User: The target is a type II toxin-antitoxin system HigB family toxin from Hymenobacter.

Target sequence: MVIIKLQPLRDFIAAYPDARASLSQWITTVEQADWGTPNELKSVYPNASLVANDRVVFNISGNRYRLVVLIIYRVRTVFIRFIGPHSAYDQLDVATV

Starting antibody Fv, numbered sequentially along each chain: VH: DVQLKQSGPGLVQPSQSLSITCTVSGFSLTKARVHWVRQSPGKGLEWLGVIFRGGQAFYNAAFISRLTISKDNSKSQVFFKMNSLQANDTGIYYCGRDHRSFTVDYWGQGTSVTVSS VL: DIQMTQTTSSLSASLGDRVTISCRASQDLLGLLNWYQQKPDGTVKLLIYYANKLQSGVPSRFSGSGSGTDYSLTISNLEQEDIATYFCQQRDYYELTFGGGTKLEIK

Computed backbone of the complex, before any changes:
């Protein structure tokens, strides 16, 4: 998979340095993956939430942070839609962000 | 063994079109992306575009109006067509395989292109 | 836009030397940096991917290091076949962005 716009992750790590280790692991796993379907993703991240409009929600640094992505499986591309603390995530409409 | 073999004319007249065919072996075009990169005297390596496994292509904004990348999976061929060539389009044109993460692990031999005036 | 800078455009060294080629980015690459070798005949091959991972079939005298904005390619025990131009590369959106290259010559 290719994470198409890395700037949101750079900005988040600058603001939340404790996220660097878990985000680096997530980036490495995703960039090396070749998921053509949501089921292939779930085999690696069984706790990821599949949401409407091809959104996927990951837990980062345990329960501290939520990462919302849009995945276009046919082109193996991942878009960062949101990253933030759990409390900010609770204010989102995940399907439209 | 992964190979990318390039064919196409080396000499092009101004305002004509350049067509290069990249024929691949040792892998399927349904399992990889193919990039196009050129090298000109003074500009170094310049990315031109990419075609994805599913047939979608993305282009350098400077070339999008005159560049088309397409493929035929059953023939293991990627097609590069650039219109309206000028003298500053002289250089070596490469195709390259990207099977993961925008890393070009195998390159074609290059096609030397001269735009004579 | 992420700019890639190889400040050394040409480098001369002796056989058996240890050579280091530098690459600097305008932004944090998150370790997503590759190194390529272009031989004088125009042949290009991948040496290092993800900053420090050695491509299959590449001699172990090649190694990569660095993080953030600063990366290096090291060639230990320089050999005659290592005469080439070396490029770093990163991805910005769907586009490959290359450094200007470092030409290595042997005395």
């Amino acid at each position: 998979m290719v994470i198409i716009k890395l700037q949101p992750l750079r900005d988040f790590i600058a603001a939340y340095p404790d996220a660097r280790a878990s985000l680096s692991q997530w980036i490495t796993t995703v960039e090396q993956a070749d998921w053509g379907t949501p089921n292939e993703l779930k085999s690696v991240y069984p706790n990821a939430s599949l949401v409407a409009n091809d959104r996927v929600v990951f837990n980062i640094s345990g329960n501290r942070y939520r990462l919302v992505v849009l995945i276009i499986y046919r082109v193996r591309t991942v878009f960062i839609r949101f990253i933030g603390p759990h409390s900010a995530y609770d204010q989102l409409d995940v399907a439209t962000v | 063994d992964v190979q990318l073999k390039q064919s196409g004319p080396g000499l092009v007249q101004p305002s004509q079109s350049l067509s290069i065919t990249c024929t691949v072996s040792g892998f399927s075009l349904t399992k990889a992306r193919v990039h196009w990169v050129r090298q000109s005297p003074g500009k170094g390596l310049e990315w031109l575009g990419v075609i994805f496994r599913g047939g979608q292509a993305f282009y350098n904004a400077a070339f999008i109006s005159r560049l088309t990348i397409s493929k035929d999976n059953s023939k293991s061929q990627v097609f590069f067509k650039m219109n309206s060539l000028q003298a500053n389009d002289t250089g070596i044109y490469y195709c390259g395989r990207d099977h993961r993460s925008f890393t070009v692990d195998y390159w074609g031999q290059g096609t030397s292109v001269t735009v004579s005036s | 836009d992420i700019q890639m800078t190889q400040t050394t455009s040409s480098l001369s060294a002796s056989l058996g030397d240890r050579v280091t080629i530098s690459c600097r980015a305008s932004q944090d690459l998150l370790g997503l940096l590759n190194w390529y070798q272009q031989k004088p005949d125009g042949t290009v091959k991948l040496l290092i991917y993800y900053a420090n991972k050695l491509q299959s079939g590449v001699p172990s005298r090649f190694s990569g290091s660095g993080s953030g904005t600063d990366y290096s390619l090291t060639i230990s025990n320089l050999e005659q076949e290592d005469i080439a131009t070396y490029f770093c590369q990163q991805r910005d959106y769907y586009e490959l962005t290359f450094g200007g290259g470092t030409k290595l010559e042997i005395k």

Model: All structures and binding outcomes here are computational estimates, and none has been measured.

User: What do heavy-chain R53S and G54Q with light-chain D28N and L32D do in the first round?

Model: They are predicted to impair binding severely, so the starting design remains the template. There, heavy-chain R53 forms a salt bridge with target D34, and light-chain D28 forms one with target R20. Removing both charges may contribute, but the variant cannot be placed reliably, leaving its contacts unknown.

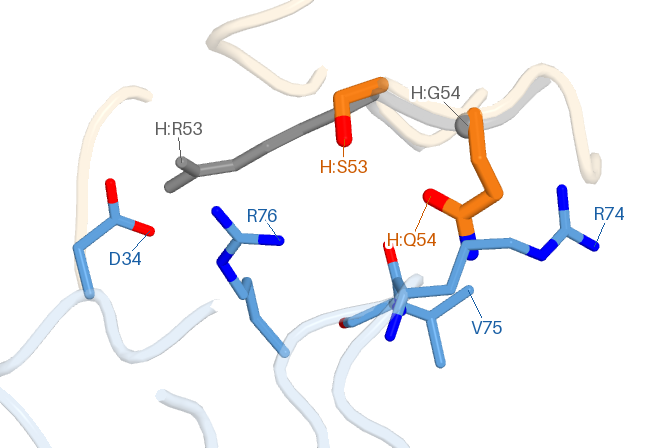
Heavy-chain R53S and G54Q are overlaid on the template's pose, with old side chains gray, new ones orange, and target D34, R74, V75 and R76 blue. Throughout, dashed lines are the polar contacts of just the one model drawn; the description keeps to bonds found in a majority of the models.

User: What about light-chain Q27Y and Y93S?

Model: Predicted binding is about the same, and the template stays. Light-chain position 27 trades a hydrogen bond to target R10 for packing against it. Light-chain Y93 rests on target I4 and K5, whereas serine only grazes I4. The ring at 93 may be dispensable, or the substitutions may offset each other.

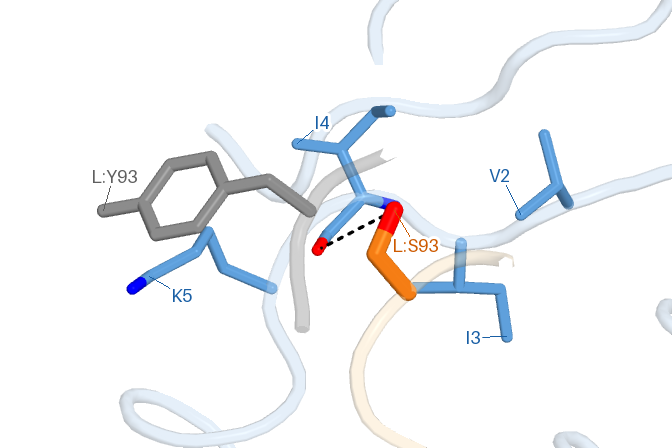
Light-chain Y93S is shown beside target V2, I3, I4 and K5.

User: And heavy-chain R100G alone?

Model: This is predicted to impair binding and is dropped. The arginine only brushes target Q32, and the glycine only brushes E31, so local contacts explain little. The pose shifts, however, and heavy-chain F52 and Q56 lose their packing on target V75. Glycine may loosen the loop.

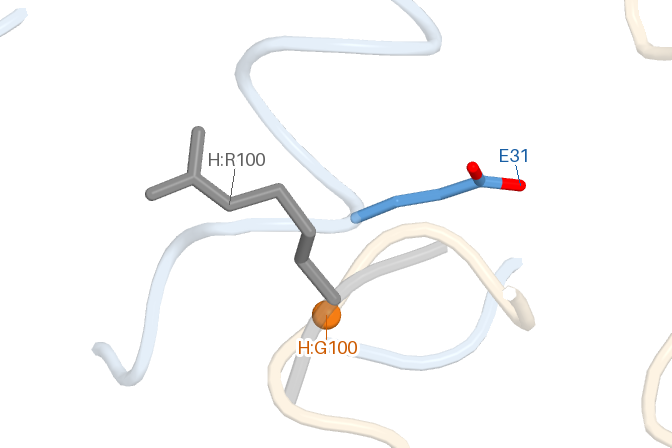
Heavy-chain R100G appears near target E31, with the old binder overlaid on the new pose.

User: How do heavy-chain F52Y and R53W fare with light-chain Q27L and L32I?

Model: The set is predicted to impair binding greatly, leaving the template unchanged. Heavy-chain W53 packs against target V75 and R76 but gives up the D34 salt bridge, while Y52 loses phenylalanine's contact with target V75. Light-chain L27 replaces a hydrogen bond to target R10 with packing, and light-chain I32 reaches target I27. The added nonpolar contact apparently cannot cover the losses.

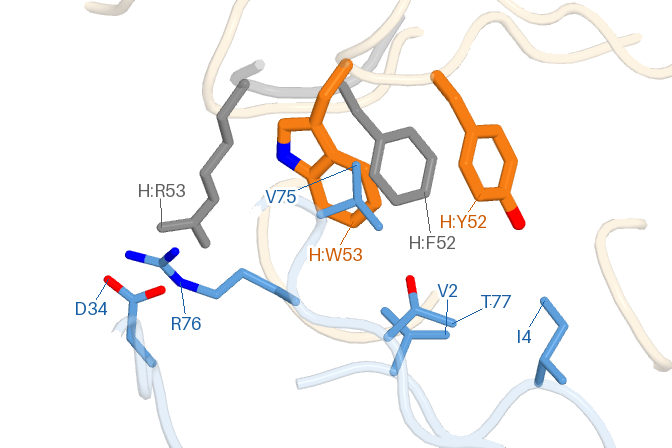
Heavy-chain R53W and F52Y are shown among target I4, D34, V75 and R76.

User: What happens with light-chain R91S?

Model: On its own, it is predicted to impair binding sharply, so arginine stays. From CDR-L3, R91 lies against target V2, hydrogen-bonds to the I3 backbone and pairs with E31. Serine has neither the reach nor the charge, and no dependable pose emerges, which suggests that this arginine is an anchor.

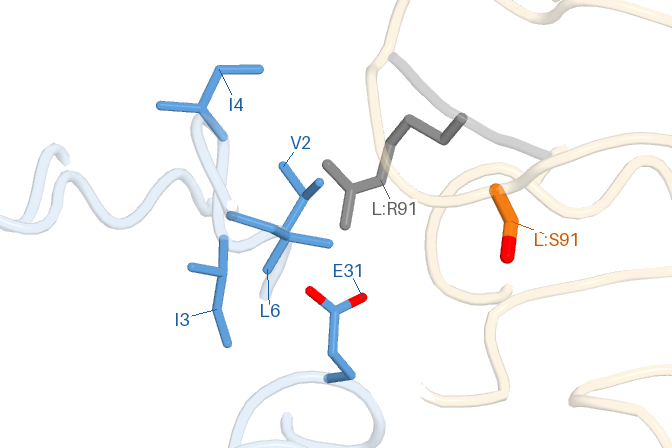
Light-chain R91S is overlaid on the template's pose near target V2, I3 and E31.

User: The next round combines heavy-chain G54V with light-chain D28N, L30M and R91N. What follows?

Model: The combination is predicted to impair binding and is set aside. The antibody sits differently, with heavy-chain V54 against target V75 and light-chain N91 hydrogen-bonded to target K5. Light-chain position 28 loses target R10 and R20, and position 30 leaves target L6 and R10. The new contacts seem a poor exchange.

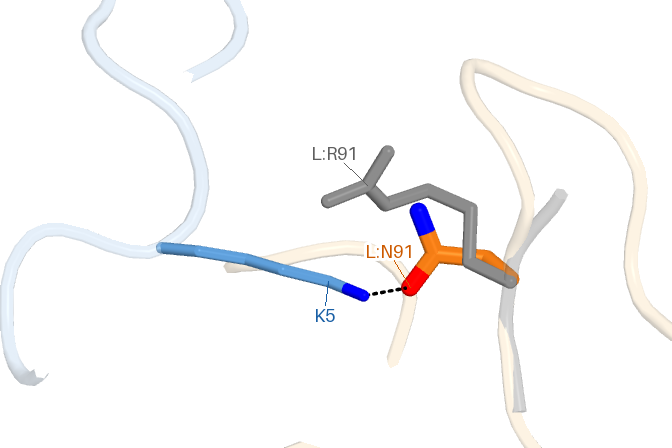
Light-chain R91N appears beside target K5, with the old binder overlaid on the new pose.

User: What about heavy-chain S101R with light-chain Y93D?

Model: The pair is predicted to improve binding greatly, and this variant becomes the template. Light-chain D93 keeps the packing on target I4 and K5 and adds hydrogen bonds to the K5 and L6 backbone, whose NH groups would suit a short carboxylate near the start of a helix. Heavy-chain R101 replaces serine's hydrogen bond to target E31 with one between backbones and rests on target Q32. Neighboring heavy-chain R100 gains a bond to that glutamine's backbone. Either substitution, or both, could be responsible.

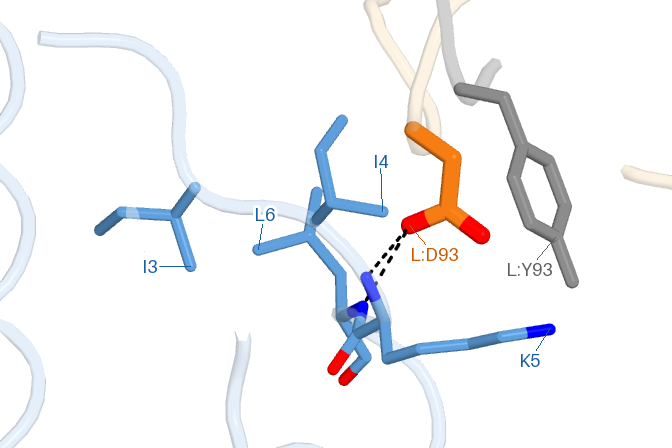
Light-chain Y93D is shown along target I3, I4, K5 and L6.

User: How does light-chain L30H do on that template?

Model: It is predicted to impair binding severely, so leucine is retained. This CDR-L1 residue nestles against target L6, R10 and I27 on a helical surface. The variant has no reliable placement; a polar, rigid ring probably fits that largely nonpolar patch poorly.

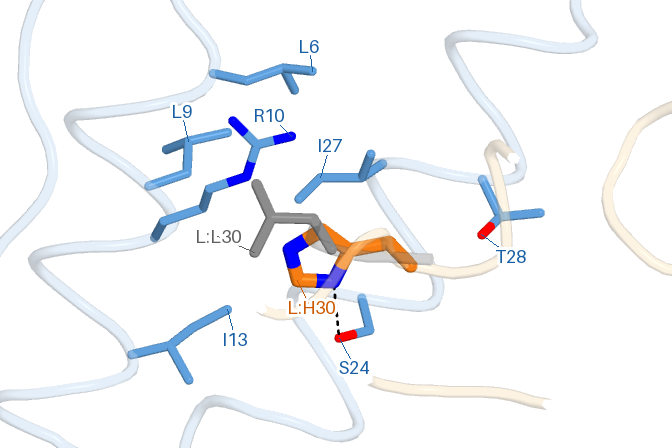
Light-chain L30H appears among target L6, L9, R10 and I27.

User: And heavy-chain R33L with light-chain D92E?

Model: Together they are predicted to impair binding strongly, and neither is kept. Light-chain D92 forms a salt bridge with target R10, while the longer glutamate merely packs against Q7 and R10. Heavy-chain position 33 loses its faint contact with target V2, and heavy-chain R53 loses its bridge to target D34. Keeping a charge does not guarantee keeping its pairing.

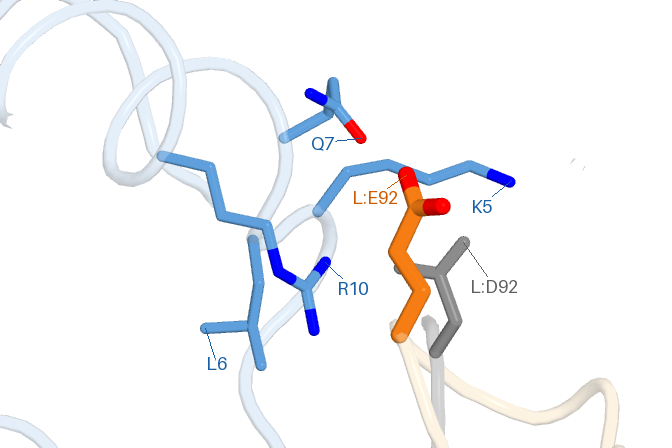
Light-chain D92E is shown near target K5, L6, Q7 and R10.

User: What does heavy-chain G54E do?

Model: It is predicted to improve binding and joins the template. Glycine in CDR-H2 scarcely reaches target R74, whereas glutamate lies against R74 and V75. The added packing probably helps, and a negative charge may suit this arginine-rich stretch, although no salt bridge is modelled for it.

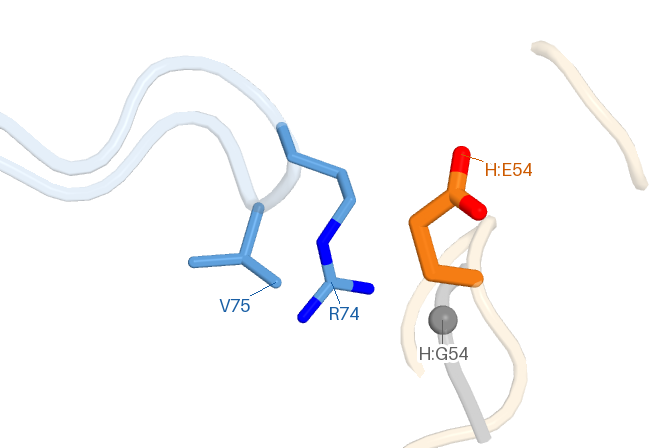
Heavy-chain G54E appears beside target R74 and V75.

User: What comes of heavy-chain R100H with light-chain L30Y, R91Y and D92L?

Model: These are predicted to impair binding greatly, so the template holds. In it, heavy-chain R100 bonds to the target Q32 backbone, light-chain L30 fills the nonpolar patch, and light-chain R91 and D92 pair with target E31 and R10. The variant yields no trustworthy pose, plausibly because it removes both salt bridges and crowds the patch.

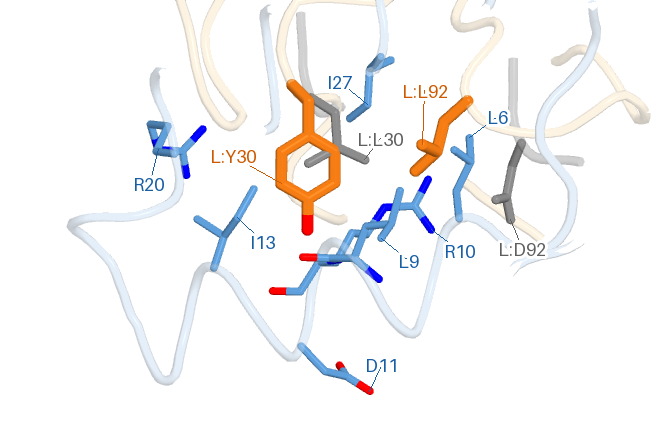
Light-chain L30Y and D92L are overlaid on the template's pose near target L6, R10 and I27.

User: And heavy-chain R100T by itself?

Model: Binding is predicted to stay much the same, and the template keeps arginine. Threonine hydrogen-bonds to the backbone of target E31 instead of Q32. One bond may stand in for the other, so positive charge seems unnecessary here.

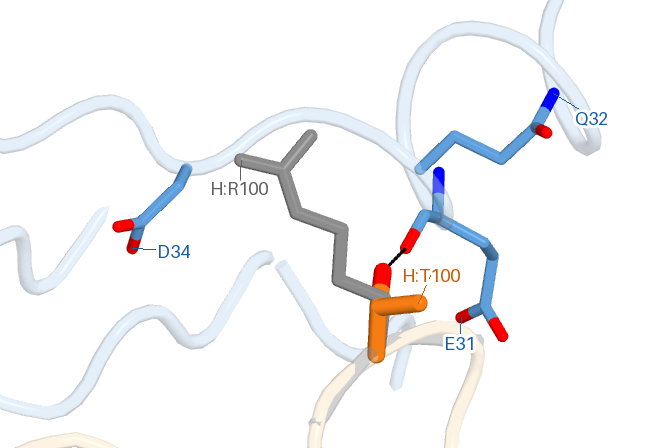
Heavy-chain R100T is shown with target E31, Q32 and D34.

User: How about heavy-chain R53L and R101L with light-chain Y50F and D92S?

Model: This round is predicted to impair binding severely and is not carried forward. Heavy-chain L53 loses the salt bridge to target D34, and light-chain S92 reduces the one with target R10 to a hydrogen bond. Heavy-chain L101 and light-chain F50 both pack against target E31 and Q32, but the hydrogen bonds from position 101 disappear. Again, packing seems not to replace polar pairings.

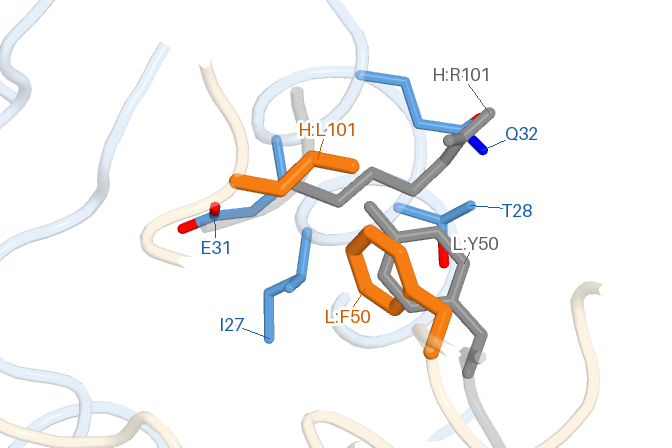
Light-chain Y50F and heavy-chain R101L appear near target I27, T28, E31 and Q32.

User: What about heavy-chain Q56E, D98T and R101G with light-chain G31I?

Model: They are predicted to improve binding, and all enter the template. Light-chain I31 packs against target S24 and T28, where glycine has no lasting contact. Heavy-chain G101 gives up arginine's contacts with target Q32 but bonds backbone to backbone with M1 as well as E31. Heavy-chain R33 now rests on target V2 and bonds to the V75 and R76 backbone. Heavy-chain positions 56 and 98 make no steady contact before or after. No single substitution can take the credit.

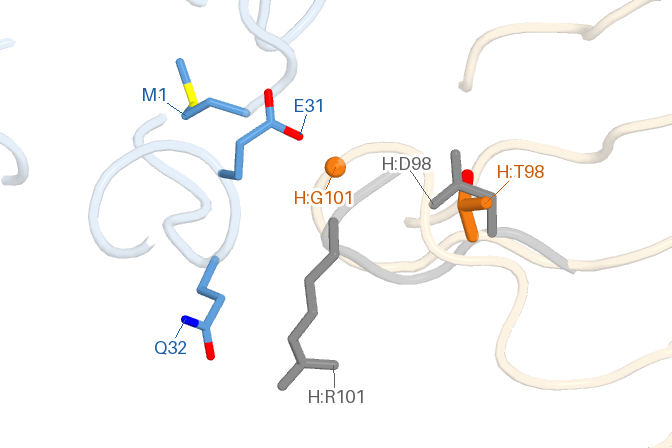
Heavy-chain R101G and D98T are shown with target M1, E31 and Q32.

User: What happens with heavy-chain R53Y, R100Q and F102Y plus light-chain Q27Y?

Model: The group is predicted to impair binding greatly, and the template stands. Heavy-chain Y53 still touches target R76 but cannot form the D34 salt bridge. Heavy-chain Q100 loses the bond to target Q32, and heavy-chain R33 loses its new contacts. Heavy-chain Y102 stays on target V2 and light-chain Y27 settles against target R10, apparently without making up the difference.

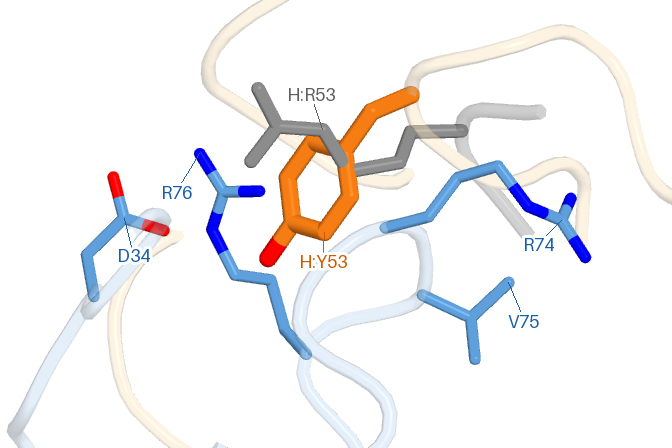
Heavy-chain R53Y appears beside target D34, R74, V75 and R76.

User: And light-chain L30S, Y50H, R91Q and D93E?

Model: They are predicted to impair binding severely, and none is adopted. In the template, these light-chain positions respectively cover the patch around target L6, pack along target T28, E31 and Q32, pair with target E31, and bond to the target K5 and L6 backbone. The variant cannot be placed with confidence, though losing the leucine and arginine is a likely cause.

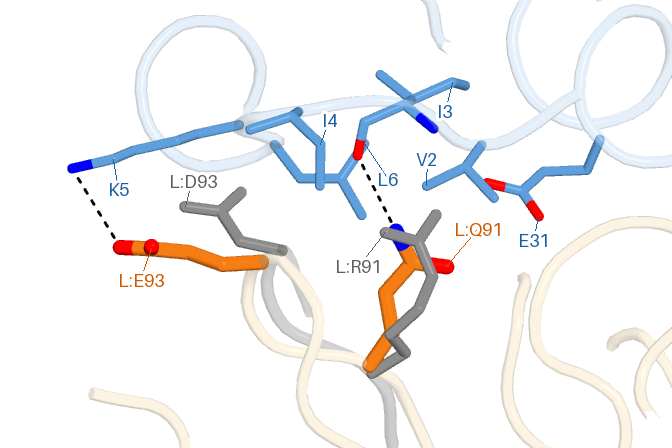
Light-chain R91Q and D93E are shown with target V2, I3, K5, L6 and E31.

User: Which design comes out best overall?

Model: The one carrying heavy-chain G54E, Q56E, D98T and S101G with light-chain G31I and Y93D. Together these are predicted to improve binding greatly over the start, with a confidently modelled interface.

Final sequence: VH: DVQLKQSGPGLVQPSQSLSITCTVSGFSLTKARVHWVRQSPGKGLEWLGVIFREGEAFYNAAFISRLTISKDNSKSQVFFKMNSLQANDTGIYYCGRTHRGFTVDYWGQGTSVTVSS VL: DIQMTQTTSSLSASLGDRVTISCRASQDLLILLNWYQQKPDGTVKLLIYYANKLQSGVPSRFSGSGSGTDYSLTISNLEQEDIATYFCQQRDDYELTFGGGTKLEIK

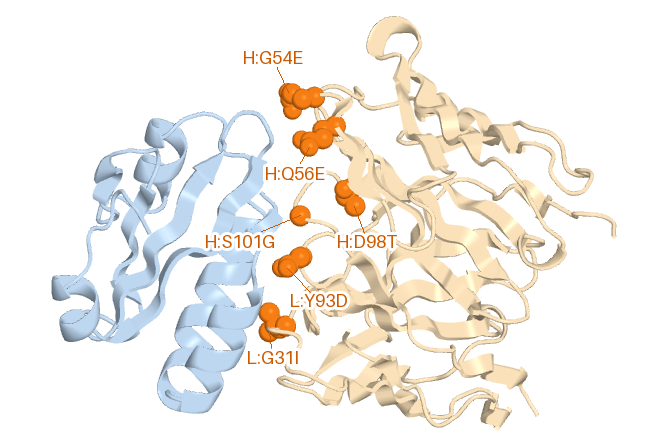
The whole final complex shows the target in pale blue and the binder in pale orange, with side chains that differ from the start as orange spheres.

User: What does this target want from a binder?

Model: The predictions most directly favor light-chain R91 reaching target E31 and the I3 backbone, an aliphatic light-chain L30 against target L6 and I27, and heavy-chain E54 beside target R74 and V75. Single substitutions support each.

Combined substitutions suggest keeping light-chain aspartates at 28 and 92 for target R20 and R10, and at 93 for the target K5 and L6 backbone. They also favor heavy-chain R53 opposite target D34 and a nonpolar light-chain I31 against target S24 and T28. Heavy-chain positions 100 and 101 appear more tolerant, provided hydrogen bonds to the target backbone survive.

The predictions disfavor polar residues at light-chain 30, glycine at heavy-chain 100, and combinations that trade salt bridges for nonpolar bulk.